Engineer: The target is an Rx N-terminal domain-containing protein from Paenibacillus, or possibly one domain of it, and the binder is an antibody Fv.

Target sequence: MWMSMIEASARSAVELLIAAVQLLEDSKRSGLESDYIDHLSADIMEMEKEVVRLLGADYHSGEAAGLLGKVYSAEMTIDDFISRTRMETA

Starting design: VH: EVQLQQSGAELVRPGASVKLSCKASGYTLTDFRIHWVKQTPVHGLEWIGAINLGSGNTVYNQKFKGKATLTADISSTTAYMELRSLTSEDSAVYFCISYDDDGDKSYWGQGTTLTVSS VL: DIVMTQSPSSLAVSAGEKVTLSCKSSQSLSGDYFIIQWLAWYQQKPGLSPTLLIYWADDRASGVPDRFTGSGSGTDFTLTITSVQAEDLAVYYCKQYFNYPTFGGGTKLEIK

This is the structural model for those sequences.
């Protein structure tokens, strides 16, 4: 039960992160103001940190960056990412 | 406070194997990983790999696959690194490392000096 | 492998001076997608084990004094030490952890 709740929170955080990254890319293509782009980028960075911390991923080994990068590039589904990360840390 | 205590200095002959240990104490029981790093004057610091003490899961630097084997004993909270087919290139100081849950603090063992001498 | 290049290899300064150490990576440490910069700095004092100083390029590790500041993005990173102290005598290493971690060759800082 507790692990299921953590996984649900993690899934929501990753979903929000992916949406925010897509918004950032769309905003850049539309030529929006640099102040807006900078603010959105700072928010995305904090969301990235939150995802890494929430999953308990060992980010000092490069595994977290590698797995999250695959989600960003659509090489890996969000469900696969969470499953792989929990197996690696658990 | 997490403490990592490494095994003592080793003097070994080429071709032999050696098993280095890293005993962890004082940690909160969550996911707990031990990283291993090699230090030489020529190559500086090189990351070897990491092992989760609870699950036994490992990740390796490809360069060290075939040279290093990481294992763990949960009951003694000890990580091990076996280095096989030793050569003079394996002479180094080896460190074990852990990080706190937030990853903003590191804990290092004192280092184990390995000398491979013919 | 991502190659990490540090400069200078060594330097000596007087206490109280500002120093800037360079670390350059062979490829971006945020890639095409990240805002996080997957770079850390470590300090190794003579005869001791290294310790984590900075993570994610500009976040200070627990207990690290304010005089240590990390900065940079992409492939170019710096560690700045304002008002260097005698106890800052060490070798400083950068490490990338965008993929399999690799370290720079280190910068030896001496106090005149």
């Amino acid at each position: 039960m507790w692990m299921s709740m953590i996984e649900a929170s993690a899934r929501s955080a990753v979903e929000l992160l992916i949406a925010a990254v897509q918004l950032l890319e769309d905003s850049k293509r539309s030529g929006l103001e640099s102040d807006y782009i900078d603010h959105l980028s700072a928010d995305i960075m904090e969301m990235e940190k939150e995802v890494v911390r929430l999953l308990g991923a060992d980010y000092h080994s490069g595994e977290a960056a590698g797995l999250l990068g695959k989600v960003y590039s659509a090489e890996m589904t969000i469900d696969d990412f969470i499953s792989r990360t929990r197996m690696e840390t658990a | 406070e997490v403490q990592l205590q490494q095994s003592g200095a080793e003097l070994v002959r080429p071709g032999a194997s050696v098993k280095l240990s890293c005993k962890a104490s004082g940690y909160t029981l969550t996911d707990f990983r031990i990283h291993w790093v090699k230090q030489t004057p020529v190559h500086g610091l090189e990351w070897i790999g990491a092992i989760n003490l609870g699950s036994g899961n490992t990740v390796y630097n490809q360069k060290f696959k075939g040279k290093a084997t990481l294992t763990a004993d949960i009951s003694s909270t000890t990580a091990y690194m076996e280095l096989r087919s030793l050569t003079s290139e394996d002479s180094a100081v080896y460190f074990c490392i852990s990080y706190d849950d937030d990853g903003d603090k590191s804990y290092w063992g004192q280092g184990t000096t390995l000398t491979v001498s013919s | 492998d991502i190659v990490m290049t540090q400069s200078p290899s060594s330097l000596a300064v007087s206490a109280g001076e500002k120093v800037t150490l360079s670390c350059k990576s062979s490829q971006s440490l945020s890639g095409d997608y990240f805002i996080i910069q997957w770079l850390a700095w470590y300090q190794q004092k003579p005869g001791l084990s290294p310790t984590l100083l900075i993570y994610w390029a500009d976040d200070r590790a627990s207990g690290v004094p304010d005089r240590f500041t990390g900065s940079g993005s992409g492939t170019d990173f710096t560690l700045t030490i304002t008002s260097v102290q005698a106890e800052d005598l060490a070798v400083y290493y950068c490490k990338q952890y965008f993929n399999y971690p690799t370290f720079g060759g280190g910068t030896k800082l001496e106090i005149k």

What is the site like?

Analyst: It is mostly helical. The heavy chain and light-chain CDR-L3 gather around target Asp58, Tyr59, His60 and Ser61, while CDR-L1 and CDR-L2 cover a surface including target Met45, Glu48, Lys49 and Ala65. Numbering is sequential along each chain, with no antibody scheme. All structures are models, and every verdict on binding is predicted from a computed interface score, not measured.

Engineer: Call the best design so far the template. What happens with heavy-chain Asp102Ile and light-chain Trp38Gly?

Analyst: That mutant is a poorer predicted binder, so the starting design stays. In the template, heavy-chain Asp102 in CDR-H3 makes a backbone hydrogen bond to target Tyr59, and light-chain Trp38 in CDR-L1 rests against target Tyr59 and Ala65. Losing the large ring plausibly leaves a gap, but the mutant cannot be placed reliably, and either mutation could be responsible.

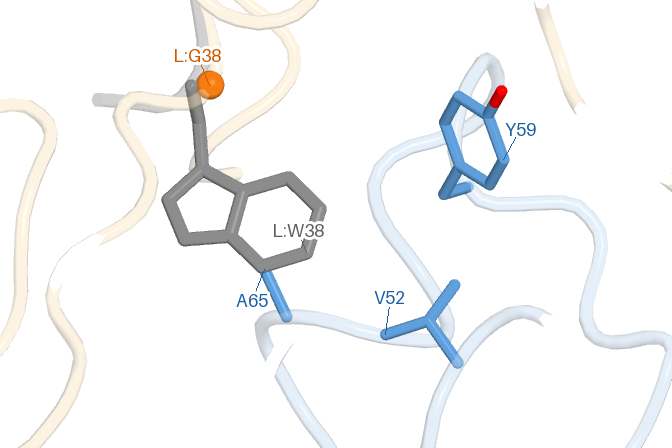
Light-chain Trp38Gly is overlaid on the template's pose, with the old side chain gray, the new residue orange, and target Val52, Tyr59 and Ala65 blue. Throughout, dashed lines are the polar contacts of just the one model drawn; the discussion ignores those that don't recur across predictions.

Engineer: What about heavy-chain Asp31Asn and Phe32Leu?

Analyst: This is a better predicted binder and becomes the template. In CDR-H1, Asp31 lies against target Thr89, whereas neutral Asn31 only grazes target Glu88, Thr89 and Ala90. Heavy-chain position 32 has no lasting contact with either side chain, and light-chain Phe34 loses its packing against target Glu48. Removing a negative charge near target Glu88 may help, though the two mutations are not separated.

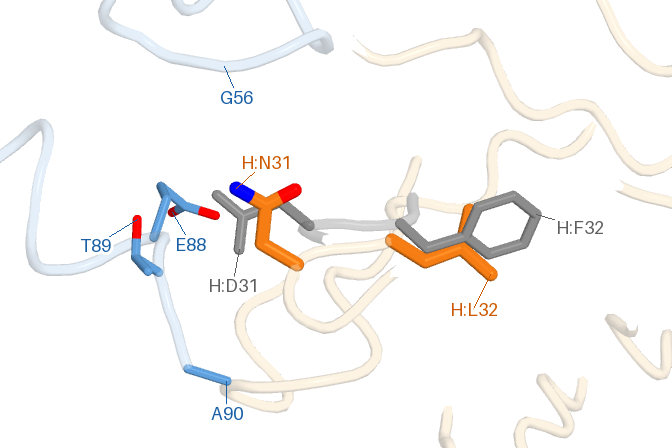
Heavy-chain Asp31Asn and Phe32Leu appear with target Gly56, Glu88, Thr89 and Ala90.

Engineer: And heavy-chain Gly54Asn with light-chain Ile35Pro?

Analyst: The pair is far inferior by the score and is dropped. Heavy-chain Gly54 in CDR-H2 has no stable target contact. Light-chain Ile35 in CDR-L1 sits against target Ile44, Met45 and Glu48, with a backbone hydrogen bond to Glu48. Both mutations restrict backbone shape, but the mutant's placement is too uncertain to show which matters.

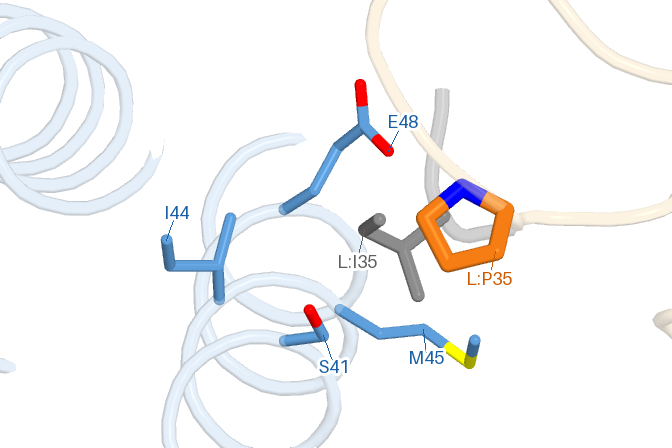
Light-chain Ile35Pro appears with target Ser41, Ile44, Met45 and Glu48.

Engineer: How do heavy-chain Asp101Trp and light-chain Ile36Phe fare?

Analyst: They give a much poorer predicted binder, and the template stands. Heavy-chain Asp101 in CDR-H3 has no regular target partner, while light-chain Ile36 in CDR-L1 fits against target Glu48 and Lys49 and hydrogen-bonds to Glu48 through its backbone. The larger aromatics may crowd their loops, although there is no dependable pose to confirm that.

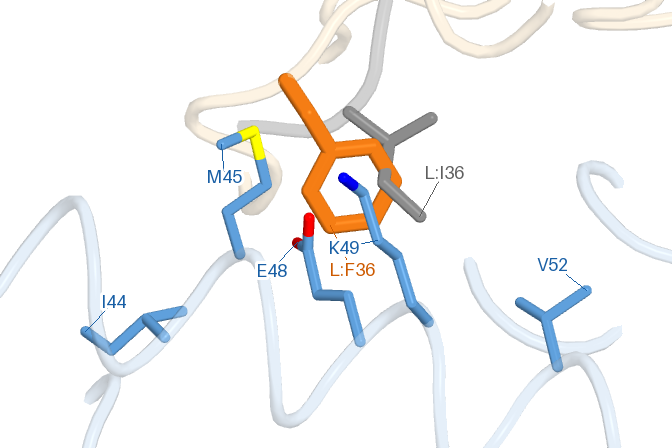
Light-chain Ile36Phe is overlaid on the template's pose beside target Ile44, Met45, Glu48, Lys49 and Val52.

Engineer: What of heavy-chain Gly103Asn with light-chain Trp56Phe?

Analyst: By the score it is inferior, so neither is kept. Heavy-chain Gly103 in CDR-H3 makes backbone hydrogen bonds to target Tyr59 and His60. Asn103 loses them, and neighbouring Asp102 loses its bond too. In light-chain CDR-L2, Trp56 covers target Lys49, Val52, Arg53 and Tyr59, but the smaller phenylalanine reaches only Lys49 and Tyr59. Either loss could explain the decline.

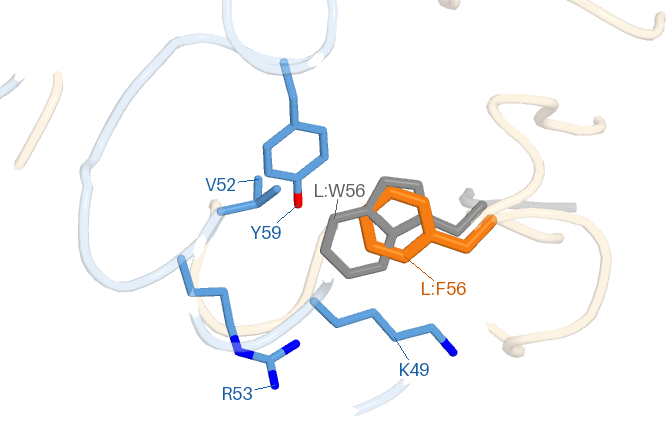
Light-chain Trp56Phe is drawn with target Lys49, Val52, Arg53 and Tyr59.

Engineer: Take heavy-chain Arg33Ser and light-chain Trp38Ala.

Analyst: That is a far poorer predicted binder and is set aside. Heavy-chain Arg33 in CDR-H1 forms salt bridges with target Asp58 and Glu63, which serine cannot replace. Light-chain Trp38 here touches target Val52 and Ala65, and alanine offers much less surface. The mutant's pose is uncertain, so lost charge pairing and packing are inferred causes.

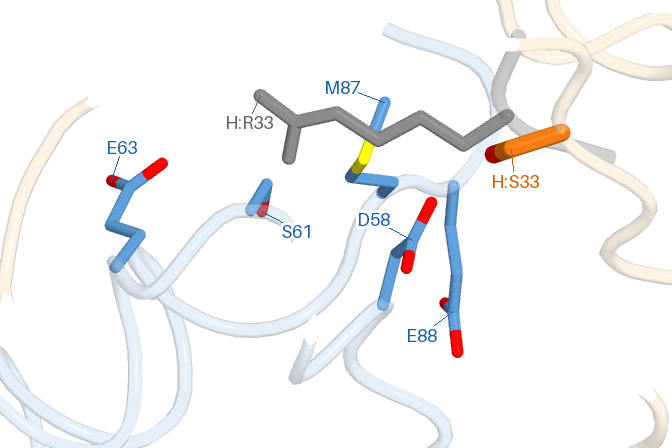
Heavy-chain Arg33Ser is drawn with target Asp58, Ser61, Glu63, Met87 and Glu88.

Engineer: What comes of heavy-chain Thr30Ile and light-chain Pro101Leu?

Analyst: The mutant is greatly inferior by the score, leaving the template unchanged. Heavy-chain Ile30 in CDR-H1 brushes target Thr89, where threonine has no consistent contact. Light-chain Pro101 in CDR-L3 meets target Ser61, and leucine reaches His60 as well. Light-chain Phe34 regains target Glu48, but light-chain Lys95 loses its hydrogen bond to the target His60 backbone. That loss, or the missing proline rigidity, may outweigh the extra packing.

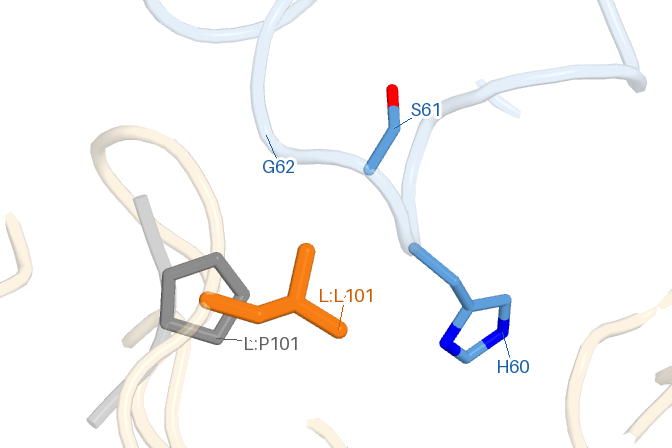
Light-chain Pro101Leu appears with target His60, Ser61 and Gly62.

Engineer: And heavy-chain Ser55Ile with Asp100Met?

Analyst: It is a much poorer predicted binder and is discarded. Ser55 in CDR-H2 only skims target Glu88, and Asp100 in CDR-H3 has no persistent contact. The mutant has no trustworthy pose, and these sparse contacts do not explain the drop.

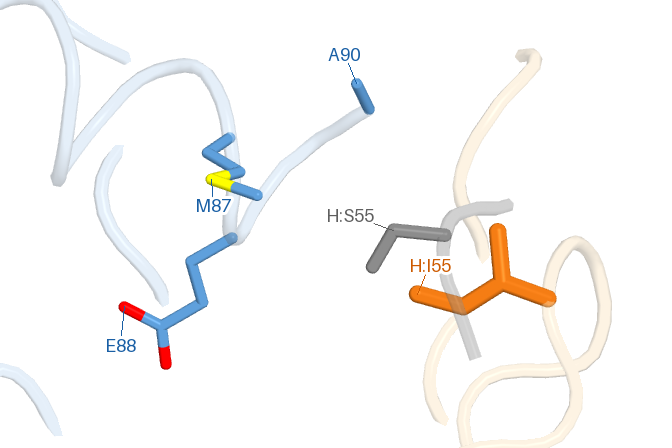
Heavy-chain Ser55Ile appears with target Met87, Glu88 and Ala90.

Engineer: How about heavy-chain Tyr99Asn and light-chain Asp59Met?

Analyst: Far inferior by the score, so the template holds. Heavy-chain Tyr99 in CDR-H3 leans on target His60, and light-chain Asp59 in CDR-L2 forms a salt bridge with target Lys49. Removing the ring and the charge probably costs both interactions, though the new contacts cannot be read with confidence.

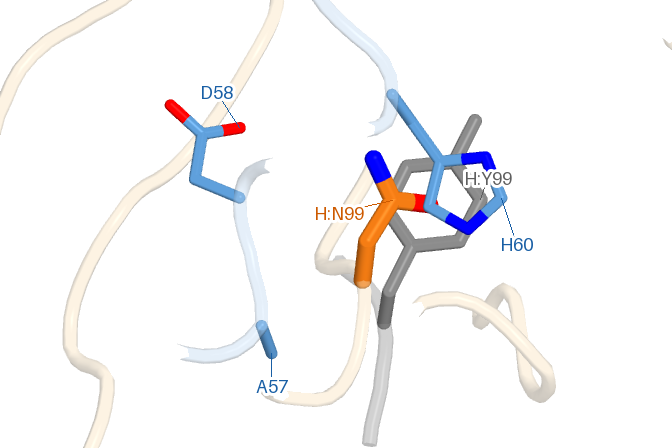
Heavy-chain Tyr99Asn is overlaid on the template's pose beside target Ala57, Asp58 and His60.

Engineer: What do heavy-chain Gly103Gln and Asp104Gly do?

Analyst: They make a far poorer predicted binder and are not carried forward. CDR-H3 loses the Gly103 backbone bonds to target Tyr59 and His60, plus the faint touch of Asp104 on Tyr59. The antibody shifts: heavy-chain Arg33 loses its salt bridge to target Glu63, and heavy-chain His35 loses its hydrogen bond to target Asp58 and its packing against Ser61. Both replacements of Gly103 lose its bonds, suggesting that the loop needs glycine, although neither is tested alone.

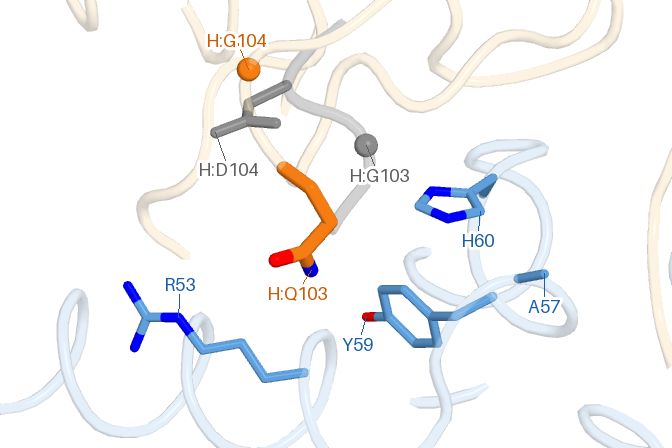
Heavy-chain Gly103Gln and Asp104Gly are drawn with target Arg53, Ala57, Tyr59 and His60.

Engineer: And light-chain Gly31Leu with Ile35Pro?

Analyst: This mutant is a far better predicted binder and becomes the template. Both mutations lie in CDR-L1. Gly31 has no stable contact, but leucine settles against target Ala65, Leu68 and Gly69, a nonpolar patch whose small residues leave room for it. Pro35 keeps target Ile44 and Met45 but gives up the packing and backbone bond to Glu48.

Light-chain Tyr33 also moves from target Tyr72 and Ser73 to Glu25 and Lys28, light-chain Phe34 leaves target Ala65, and heavy-chain Arg33 gains a salt bridge to target Glu88. The leucine's packing is a plausible reason for the gain, but it is not isolated. Ile35Pro also occurs in a far inferior mutant, so the accompanying mutation evidently matters.

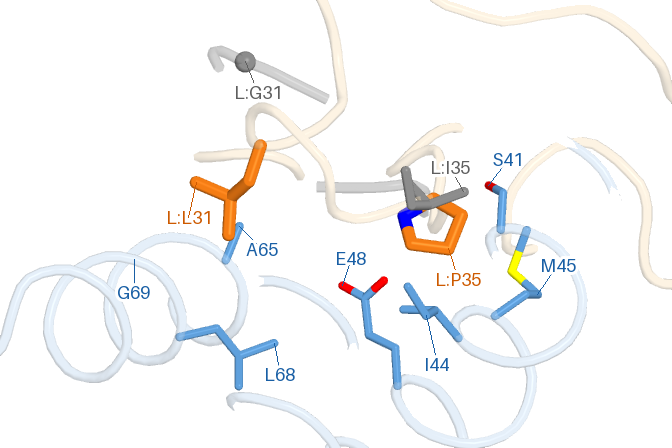
Light-chain Gly31Leu and Ile35Pro appear with target Ser41, Ile44, Met45, Glu48, Ala65, Leu68 and Gly69.

Engineer: What about light-chain Tyr33Lys and Asp59Lys?

Analyst: By the score they are far inferior, and neither stays. In CDR-L1, position 33 goes from target Glu25 and Lys28 to Glu25 and Tyr72. Light-chain position 59 trades its salt bridge with target Lys49 for contact with Met45. Light-chain Trp38 and Trp56 lose target Ala64 and Arg53, respectively, while heavy-chain Arg33 gains target Ala57 and heavy-chain Ser55 bonds to the target Glu88 backbone. Placing positive charges near target lysines may outweigh those gains.

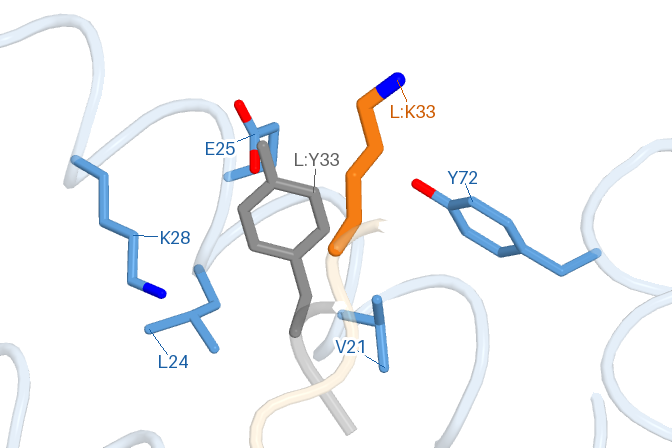
Light-chain Tyr33Lys is drawn with target Val21, Leu24, Glu25, Lys28 and Tyr72.

Engineer: How does heavy-chain Asn31Tyr with light-chain Tyr33Gln compare?

Analyst: It is a poorer predicted binder, so the template remains. Heavy-chain position 31 just grazes target Thr89 either way. Light-chain Gln33 keeps target Glu25 but exchanges Lys28 for Val21. Tyrosine's ring may lie better along the long Glu25 and Lys28 side chains, though the heavy-chain mutation could contribute.

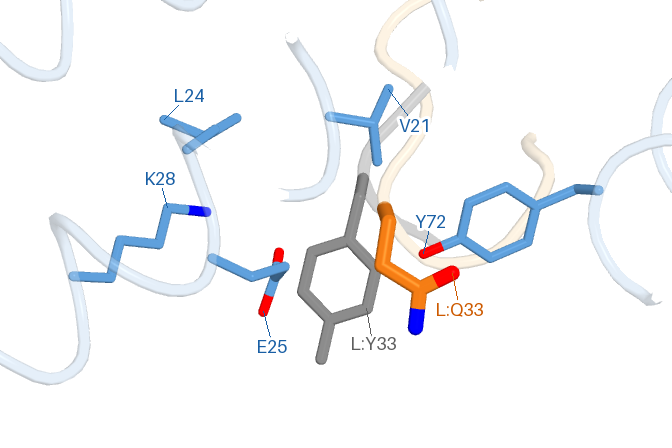
Light-chain Tyr33Gln appears with target Val21, Leu24, Glu25, Lys28 and Tyr72.

Engineer: And light-chain Tyr33Trp with Tyr97Asp?

Analyst: That pair is much inferior by the score and is dropped. Tryptophan adds bulk where Tyr33 meets target Glu25 and Lys28. In CDR-L3, aspartate replaces a ring lying against target Tyr59 and His60 with a short, charged group. Either could spoil the fit, but no reliable pose emerges.

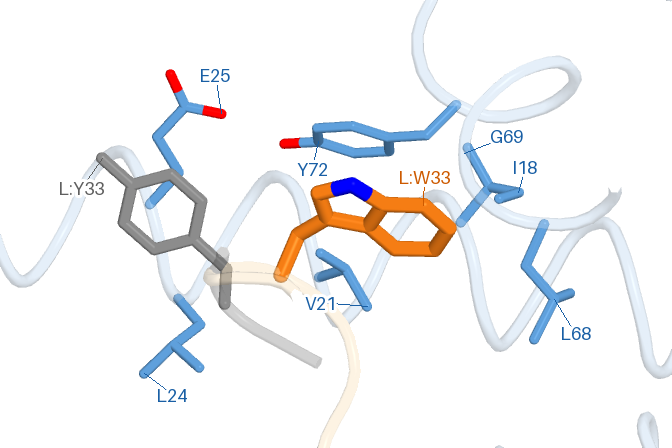
Light-chain Tyr33Trp is overlaid on the template's pose beside target Ile18, Val21, Leu24, Glu25, Leu68, Gly69 and Tyr72.

Engineer: What happens with heavy-chain Ser55Asn and light-chain Ile36Pro?

Analyst: The result is a far poorer predicted binder and is not kept. Heavy-chain Ser55 merely brushes target Met87, whereas light-chain Ile36 still nestles against target Glu48 and Lys49, with its backbone bond to Glu48. Proline lacks an amide hydrogen and could break that bond, though the mutant's placement is unresolved.

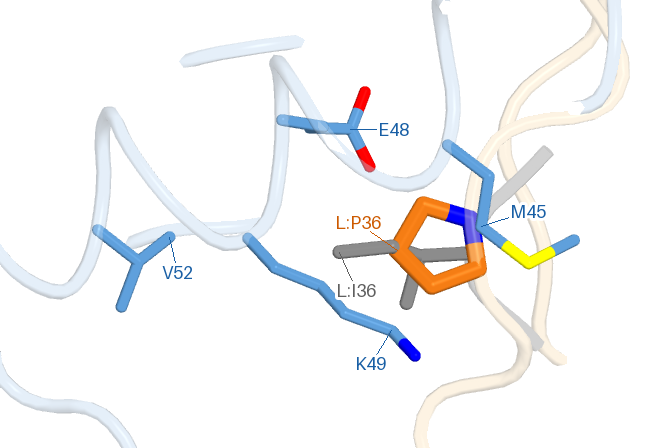
Light-chain Ile36Pro is drawn with target Met45, Glu48, Lys49 and Val52.

Engineer: Which design is best overall?

Analyst: The one carrying heavy-chain Asp31Asn and Phe32Leu with light-chain Gly31Leu and Ile35Pro. It is a far better predicted binder than the start, with a confidently modeled interface.

Its sequence: VH: EVQLQQSGAELVRPGASVKLSCKASGYTLTNLRIHWVKQTPVHGLEWIGAINLGSGNTVYNQKFKGKATLTADISSTTAYMELRSLTSEDSAVYFCISYDDDGDKSYWGQGTTLTVSS VL: DIVMTQSPSSLAVSAGEKVTLSCKSSQSLSLDYFPIQWLAWYQQKPGLSPTLLIYWADDRASGVPDRFTGSGSGTDFTLTITSVQAEDLAVYYCKQYFNYPTFGGGTKLEIK

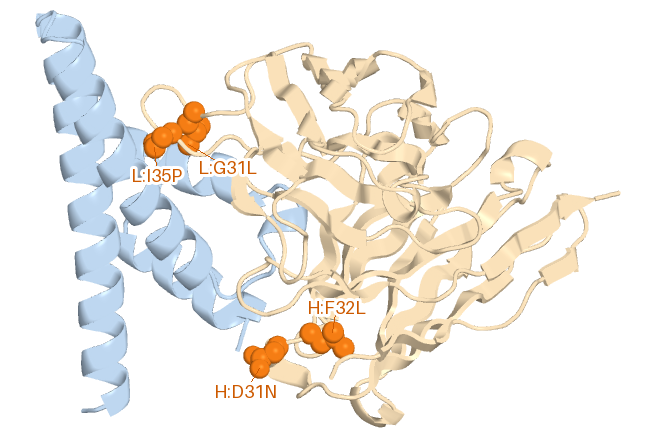
The whole final complex shows the target in pale blue and the binder in pale orange, with side chains that differ from the start as orange spheres.

Engineer: So what does this target want from a binder?

Analyst: The mutations come in pairs, so individual preferences are inferences. On the light chain, the predictions favor nonpolar packing against the helices: Leu31 on the patch around target Leu68, Pro35 (when paired with Leu31) on target Ile44 and Met45, and Ile36 with its backbone bond to target Glu48. They also favor keeping the light-chain aromatics Tyr33, Phe34, Trp38, Trp56 and Tyr97, along with Pro101 and an acidic Asp59 facing target Lys49.

On the heavy chain, they favor positive Arg33 near target Glu63 and Glu88, His35 bonding to target Asp58, Tyr99 against target His60, and Gly103 for close backbone contact. They argue against shrinking the interface rings, removing or reversing paired charges, adding a side chain at heavy-chain position 103, and putting phenylalanine or proline at light-chain position 36.